Interviewer: Which surface of the target, the IS66 family accessory protein TnpB, does this nanobody cover? Here are the two starting sequences.

Target, TnpB: MILSSAIRAYVYAEAVDMRKSIDALGQIVAMSMGLNPLSGHVFVFIARRRDKAKLLVWDRHGFWVLYKRLERGRFADPARLAGNGIAMSELVAWLDGIDLSRVKRLPAVTASMVA
Starting nanobody: EVQLVESGGGLVQAGDSLRLSCTASGRTSSINAMAWFRQAPGKEREFVSVILLSGGFTDYADSVRGRFSISADSAKNTVYLQMNSLKPEDTAVYYCAVGTDIDSPKIRSLSSYDHWGQGTQVTVSS

The two are predicted to dock like this:
């Protein structure tokens, strides 16, 4: 499945209680992050122990919450990802346990015509 | 197109309250966000508050948080700004703004709003 390159993931810097409702998470997006929870972008919330994550996504009809609990280990520290939005490919890597601070990204290239 | 009419401005004393309203007309079905901005003399227009209509989510500038409250009546295409404990520094022209289709995630940015009212003056004397 190819994800749209226009969709970004925004990581909230502070730990969040995983019992928070969809409405409470959406309110964090609006009030604390200054972002639109209805934008179709992905909003990422991480538990204090970094063993659990919730992804909040609006799909024109409602909110989805994707909830992942690690049975071993912890997600890499999200603080370095906060505030700037990351590509969906980066989100998938982070969810697989990859520490993005140690990964060298391919440079962005302006493509010209290719025969 | 969308037309916005603000009302409720006026002259009050510090500590007083005012309630602004803004009614949208025309092609209103695409409106996703209704916001208030303000511009004091000699200053740039600044964000005050927003309500996102689909979920009722709200945000406020730090300078007004706890004193101002935004609400909407979707049936009337109207947004309200309840302004309590007014201070002289709240003196400004208050502008209603609406955002259509969500192309920008930044709800505090002027660029996220594509229709604007003419403004209503709020003056708070000491």
């Amino acid at each position: 499945m190819i994800l749209s390159s226009a969709i970004r993931a925004y990581v909230y810097a502070e730990a969040v209680d995983m019992r928070k409702s969809i409405d409470a998470l959406g309110q964090i997006v609006a009030m604390s992050m200054g972002l639109n929870p209805l934008s179709g972008h992905v909003f990422v919330f991480i538990a204090r122990r970094r063993d659990k994550a919730k992804l909040l996504v609006w799909d024109r009809h409602g909110f989805w919450v994707l909830y992942k609990r690690l049975e071993r280990g912890r997600f890499a520290d999200p603080a370095r990802l906060a505030g700037n939005g990351i590509a969906m490919s980066e989100l998938v890597a982070w969810l697989d346990g990859i520490d993005l601070s140690r990964v060298k990204r391919l440079p962005a290239v302006t493509a010209s015509m290719v025969a | 197109e969308v037309q916005l009419v603000e009302s409720g401005g006026g002259l009050v004393q510090a500590g007083d309250s005012l309630r602004l309203s803004c009614t949208a007309s025309g092609r209103t079905s695409s409106i996703n966000a209704m916001a208030w901005f303000r511009q004091a003399p000699g200053k740039e227009r600044e964000f005050v508050s927003v309500i996102l209509l689909s979920g009722g989510f709200t945000d406020y500038a730090d300078s007004v948080r706890g004193r101002f409250s935004i609400s909407a009546d979707s049936a009337k295409n109207t947004v309200y700004l309840q302004m309590n404990s007014l201070k002289p520094e709240d003196t400004a022209v208050y502008y209603c703004a609406v955002g259509t289709d969500i192309d920008s995630p930044k709800i505090r940015s002027l660029s996220s709003y594509d229709h604007w009212g003419q403004g209503t003056q709020v003056t708070v004397s000491s």

Designer: It covers one face of a helix, from the target's Asp23 to Met31, and the loop that follows, from Gly34 to His41. Much of that surface is nonpolar, with backbone groups open to hydrogen bonding. The binder's CDR2 lies over the helix, where Phe57 reaches Asp23, Gly26, Gln27, Pro37 and Phe63. Its CDR3 runs along the loop, with Ile107 against Ala30, Gly34, Leu35 and Asn36. Structures and rankings alike are computed here; none of the binding claims comes from an experiment.

Interviewer: The first mutant pairs threonine 58 to tyrosine, in CDR2, with proline 105 to isoleucine, in CDR3. How does it compare with the starting design?

Designer: It ranks far higher and becomes the parent. Pro105 touches only the target's His41, besides a backbone-to-backbone hydrogen bond with Asn36. Ile105 keeps that bond and also reaches Tyr10, Leu35 and Phe43. At 58, the backbone bond to Gln27 stays, while threonine's side-chain bond gives way to tyrosine's contact with Gln27 and Met31. The larger nonpolar contact probably helps, though the pair doesn't show which edit matters more.

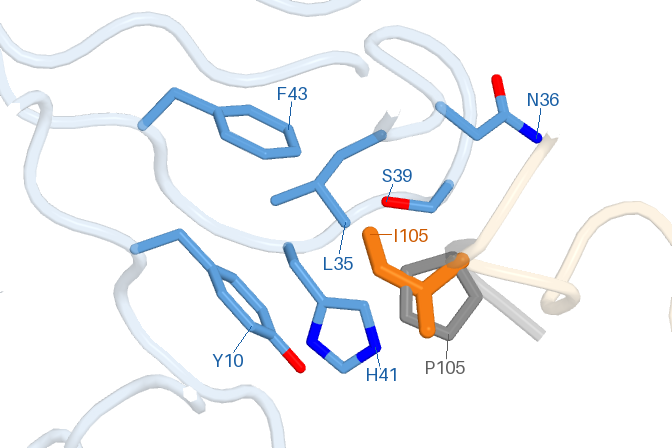
Proline 105 to isoleucine, with the old side chain in gray, the new one in orange and target residues including Tyr10, Leu35, His41 and Phe43 in blue. In every panel, a dashed line is a polar contact in that particular model; a bond that most other predictions lack is treated as absent in the text.

Interviewer: Now CDR3 alone: isoleucine 107 to valine and arginine 108 to glutamate. What do those do?

Designer: Together they are expected to reduce affinity sharply, so the parent stays. Val107 holds its backbone bond to the target's Gly34 but loses Ala30 and Leu35. Arg108 has a side-chain hydrogen bond to the backbone of Met31; Glu108 loses it and only grazes Gly34. A shorter side chain at 107 and a lost hydrogen bond at 108 could both contribute.

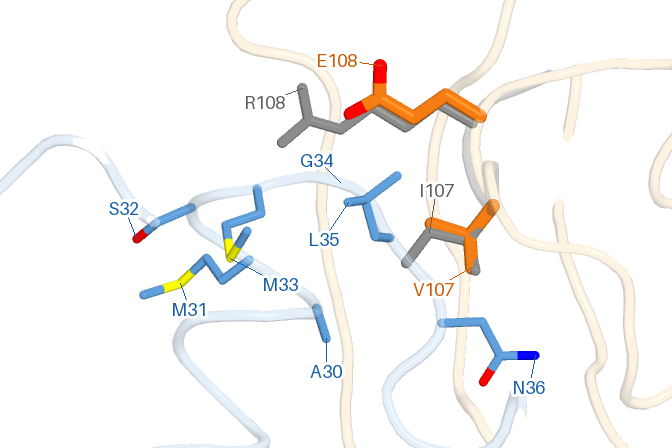
Isoleucine 107 to valine and arginine 108 to glutamate, beside the target's Ala30, Met31, Gly34, Leu35 and Asn36.

Interviewer: Next, isoleucine 105 to tyrosine with isoleucine 107 to proline. Does the loop accept them?

Designer: This mutant scores far below the parent and is dropped. Neither new residue settles into a reliable modelled position, so there are no contacts to compare with those the two isoleucines make. Proline's rigid backbone, which lacks the usual N–H, may disturb the loop at 107, but that is only an inference.

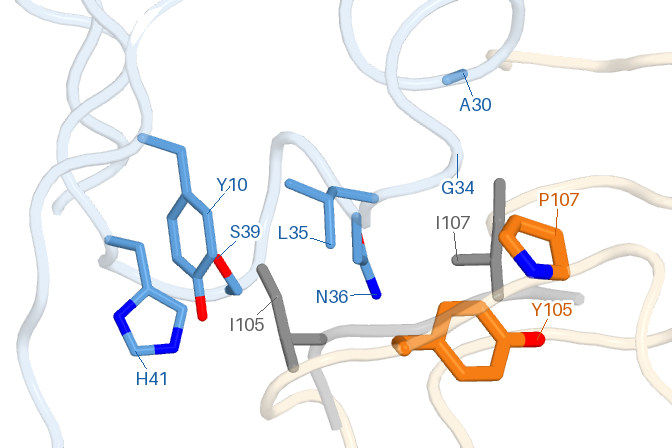
Isoleucine 105 to tyrosine and isoleucine 107 to proline, near the target's Tyr10, Gly34, Leu35, Asn36 and His41.

Interviewer: What about two residues at the margin: asparagine 32 to phenylalanine in CDR1, and serine 54 to lysine in CDR2?

Designer: The mutant outperforms the parent in silico and replaces it. The direct contacts hardly say why. Phe32 only brushes the target's Asn36, where Asn32 has no steady contact, and Lys54 grazes Leu38 much as Ser54 does. The clearest gain is elsewhere: the binder's unedited Asp103 now forms a salt bridge with the target's Arg60.

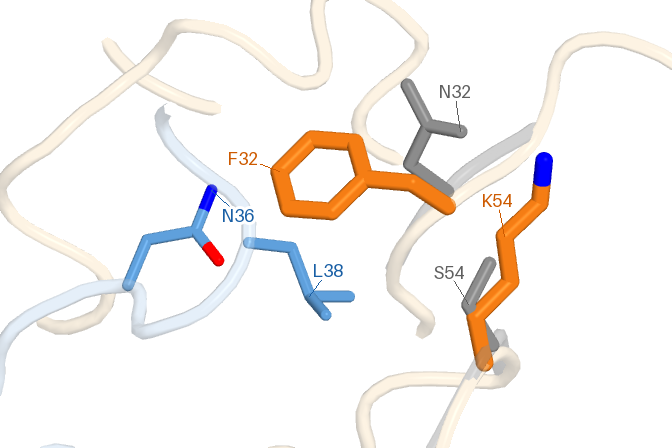
Asparagine 32 to phenylalanine and serine 54 to lysine, with the target's Asn36 and Leu38.

Interviewer: Then come phenylalanine 57 to leucine and isoleucine 105 to valine, both trading one nonpolar side chain for a smaller one. Is that enough to matter?

Designer: It is: the mutant ranks lower, and the parent is kept. Leu57 still touches Gly26, Gln27 and Pro37 on the target but gives up Asp23 and Phe63. Val105 keeps Tyr10, Leu35 and the Asn36 backbone bond, yet loses His41 and Phe43. Lost nonpolar coverage is a likely reason, with the blame unassigned between the two.

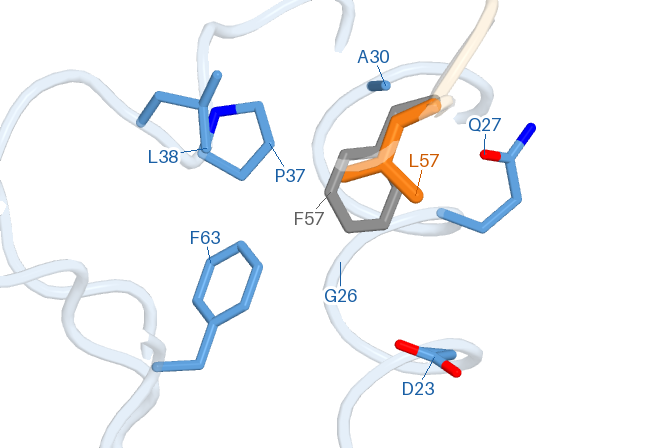
Phenylalanine 57 to leucine, over the target's Asp23, Gly26, Gln27, Pro37 and Phe63.

Interviewer: Suppose both aromatics in CDR2 become polar: phenylalanine 57 to glutamine and tyrosine 58 to glutamine?

Designer: The pair scores far below the parent and goes no further. Gln57 loses the target's Asp23, Gln27 and Phe63, picking up only Ala30. Gln58 keeps its backbone bond to Gln27, but its side chain no longer covers Gln27 or Met31. The Asp103–Arg60 salt bridge disappears too. Polar side chains seem a poor exchange for aromatic rings on this surface.

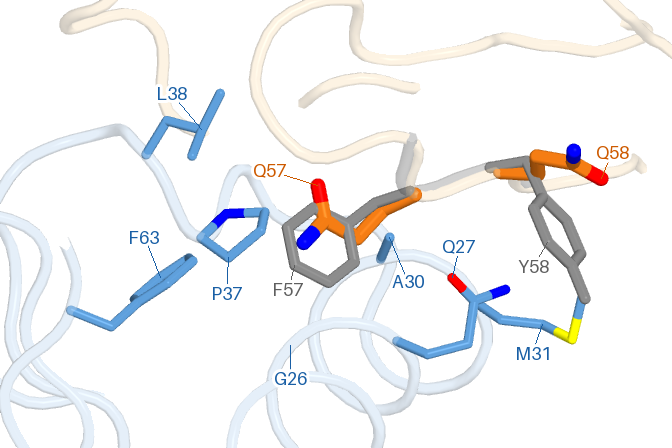
Phenylalanine 57 and tyrosine 58, each to glutamine, near the target's Gly26, Gln27, Met31, Pro37 and Phe63.

Interviewer: And aspartate 103 to leucine with arginine 108 to threonine, which touches both charged CDR3 residues?

Designer: Lower affinity is expected, so the parent is unchanged. Leu103 cannot make the salt bridge to the target's Arg60 and just skims Ser39. Thr108 loses the side-chain bond to Met31's backbone and most of the contact with Gly34. Either loss could matter.

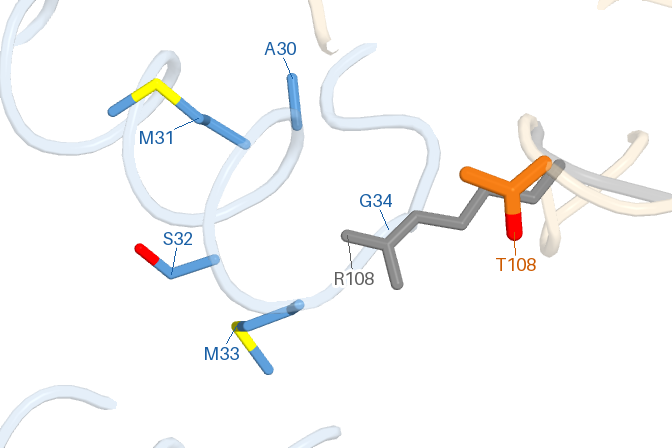
Arginine 108 to threonine, beside the target's Ala30, Met31 and Gly34.

Interviewer: Position 108 also appears in the next mutant, as arginine to asparagine, along with isoleucine 102 to asparagine. Does asparagine do any better there?

Designer: This one underperforms in silico as well, and the parent holds. Asn108, like threonine and glutamate, lacks the bond to Met31 and only skims the target's Gly34. Asn102 keeps its backbone bond to Asn36 but drops Leu38, and the Arg60 salt bridge is lost. Asparagine may simply be too short to replace arginine, though the edit at 102 clouds that reading.

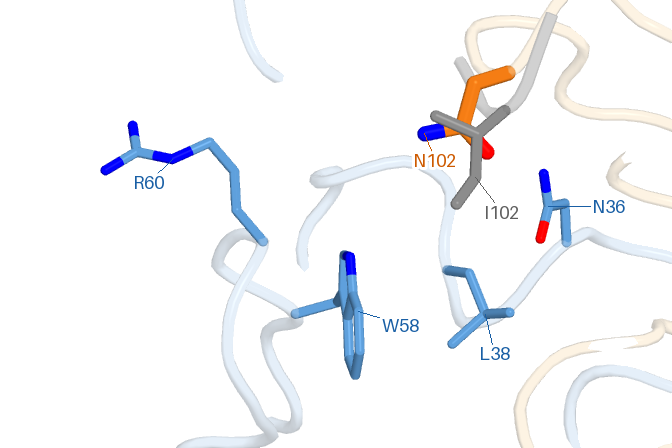
Isoleucine 102 to asparagine, with the target's Asn36, Leu38, Trp58 and Arg60.

Interviewer: Tyrosine 58 to threonine and isoleucine 105 to proline would restore the two starting residues. Does the improved background make up for them?

Designer: No, the mutant ranks below the parent, which remains in place. Both backbone bonds survive, to the target's Gln27 and Asn36. The side chains, however, lose Gln27 and Met31 at 58, and Tyr10, Leu35, His41 and Phe43 at 105. That agrees with the first mutant: nonpolar coverage appears to count here.

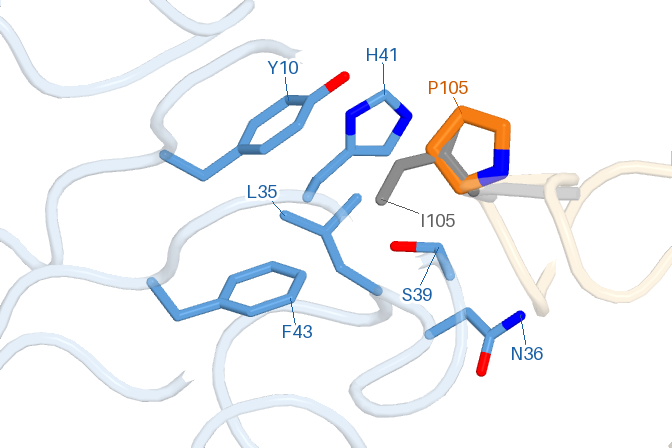
Isoleucine 105 to proline, near the target's Tyr10, Leu35, Asn36, His41 and Phe43.

Interviewer: Now two aspartates become serine: aspartate 59 in CDR2 and aspartate 103 in CDR3. The second gives up the salt bridge. What happens?

Designer: The mutant scores above the parent and takes its place. Ser59 makes a side-chain hydrogen bond to the backbone of the target's Ala30 and still touches Met31. The binder's Tyr60 and Arg65 also gain contact with Met31. Ser103 merely grazes Ser39 and His41, so the salt bridge looks dispensable. Removing a negative charge from beside nonpolar Ala30 and Met31 may help.

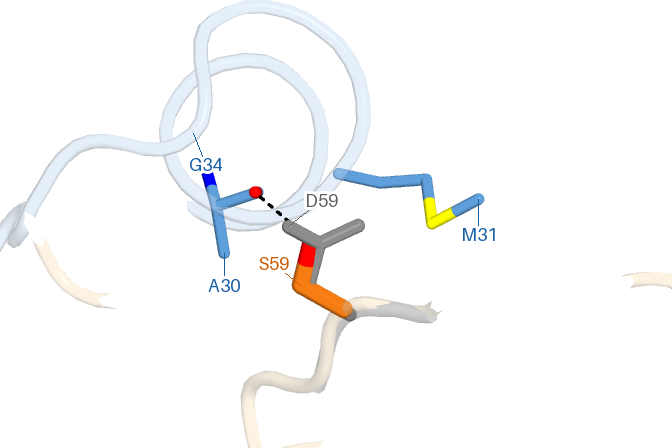
Aspartate 59 to serine, facing the target's Ala30, Met31 and Gly34.

Interviewer: Does extra positive charge in CDR3 help, with isoleucine 102 to lysine and lysine 106 to arginine?

Designer: It scores about level with the parent, so nothing is carried forward. Lys102 keeps the backbone bond to the target's Asn36 but loses Leu38, which Leu52 of the binder also gives up. Arg106 rests more firmly on Leu35. The gain may offset the losses.

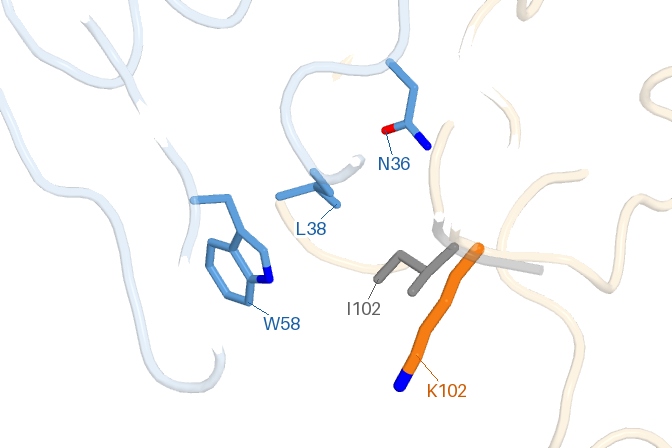
Isoleucine 102 to lysine, with the target's Asn36, Leu38 and Trp58.

Interviewer: Tyrosine 105 returns in another pairing: tyrosine 58 to lysine with isoleucine 105 to tyrosine. Can it settle this time?

Designer: It finds a pose, but the mutant still ranks lower and the parent stays. Tyr105 touches the target's Tyr10, Leu35 and His41 and keeps the Asn36 backbone bond, but misses Phe43. Lys58 retains only its backbone bond to Gln27. A charged chain in place of an aromatic ring could be part of the cost. Since Tyr105 can be placed here, proline 107 becomes the likelier source of the earlier disruption.

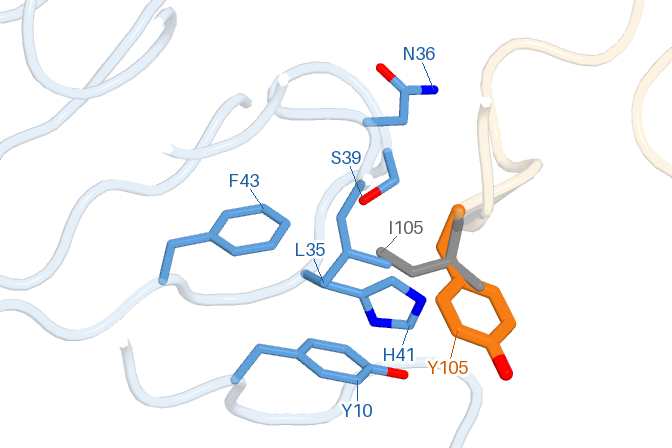
Isoleucine 105 to tyrosine, among the target's Tyr10, Leu35, Asn36, His41 and Phe43.

Interviewer: How about serine 59 to alanine with isoleucine 107 to leucine?

Designer: There is no real change in the ranking, and the parent is retained. Leu107 reproduces every contact of Ile107, as its similar size and polarity might suggest. Ala59 loses the bond to the target's Ala30 but still touches Met31, so that bond does not look essential. Arg108's contact with Gly34 also goes, without visible cost.

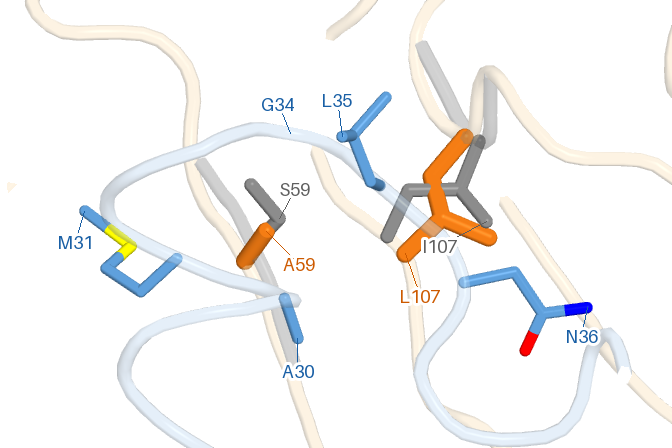
Serine 59 to alanine and isoleucine 107 to leucine, with the target's Ala30, Met31, Gly34, Leu35 and Asn36.

Interviewer: Threonine 58 comes back too, now beside valine: tyrosine 58 to threonine and isoleucine 105 to valine. Better or worse than with proline?

Designer: Against its own parent it breaks even, where the proline pair ranked lower; the parent is kept. Thr58 has both its backbone and side-chain bonds to the target's Gln27, which may make up for the missing ring. Val105 holds Tyr10 and the Asn36 backbone bond but loses Leu35 and Phe43.

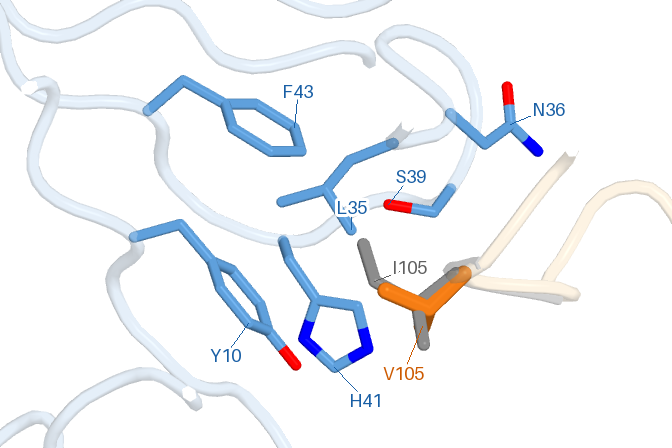
Isoleucine 105 to valine, near the target's Tyr10, Leu35, Asn36 and Phe43.

Interviewer: And leucine 52 to serine with isoleucine 105 to glutamine, which puts polar groups at two nonpolar positions?

Designer: That mutant scores below the parent, which stands. Ser52 loses the target's Pro37 and barely reaches Leu38. Gln105 gains a hydrogen bond to His41 and keeps Tyr10 and the Asn36 backbone bond, but gives up Leu35 and Phe43. The new bond apparently does not repay the lost nonpolar contact.

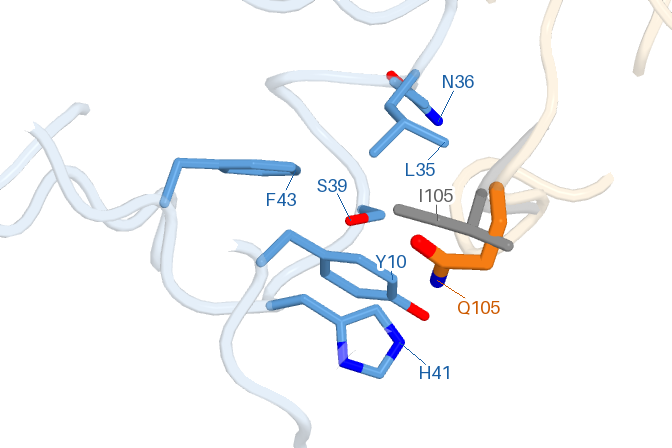
Isoleucine 105 to glutamine, with the target's Tyr10, Leu35, Asn36, His41 and Phe43.

Interviewer: So which design comes out on top?

Designer: The aspartate-to-serine mutant, which ranks far above the starting design. It carries Phe32, Lys54, Tyr58, Ser59, Ser103 and Ile105.

Best design: EVQLVESGGGLVQAGDSLRLSCTASGRTSSIFAMAWFRQAPGKEREFVSVILLKGGFYSYADSVRGRFSISADSAKNTVYLQMNSLKPEDTAVYYCAVGTDISSIKIRSLSSYDHWGQGTQVTVSS

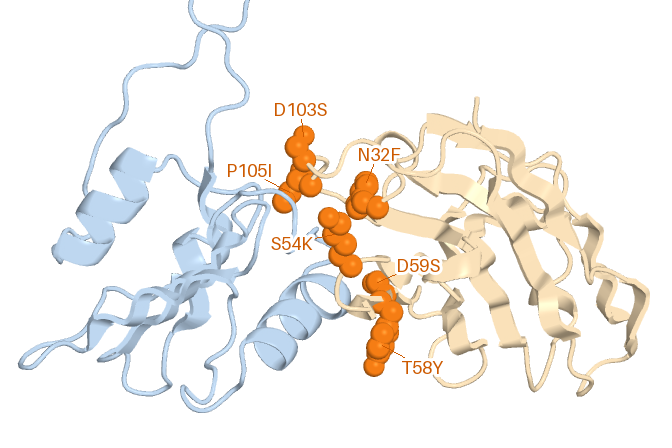
The whole complex, with the target in pale blue, the binder in pale orange and the side chains that differ from the start as orange spheres.

Interviewer: What does this target want from a binder?

Designer: The predictions favor nonpolar side chains over the helix and loop. At 57, phenylalanine is the best choice seen; leucine and glutamine both appear in lower-ranked pairs. At 105, isoleucine leads. Valine can hold level in one pairing, while proline, tyrosine and glutamine appear only in weaker mutants. Position 107 suits isoleucine or leucine, and the pairs with valine or proline fall far behind. Leucine is the safer choice at 52, on the evidence of a single pair.

Polar groups pay where they meet the target's backbone. Arginine 108 bonds to Met31, and glutamate, threonine and asparagine all lose that bond in lower-ranked pairs. Position 58 bonds to Gln27 through its own backbone whatever the side chain; tyrosine works there and threonine can, while glutamine and lysine look less promising. At 59, small and uncharged serine or alanine serves well. Position 102 tolerates lysine in one pair.

What to avoid is proline at 107, polar replacements for the core nonpolar residues, and reliance on the Arg60 salt bridge. Because the edits come in pairs, most of these preferences remain inferences about single positions.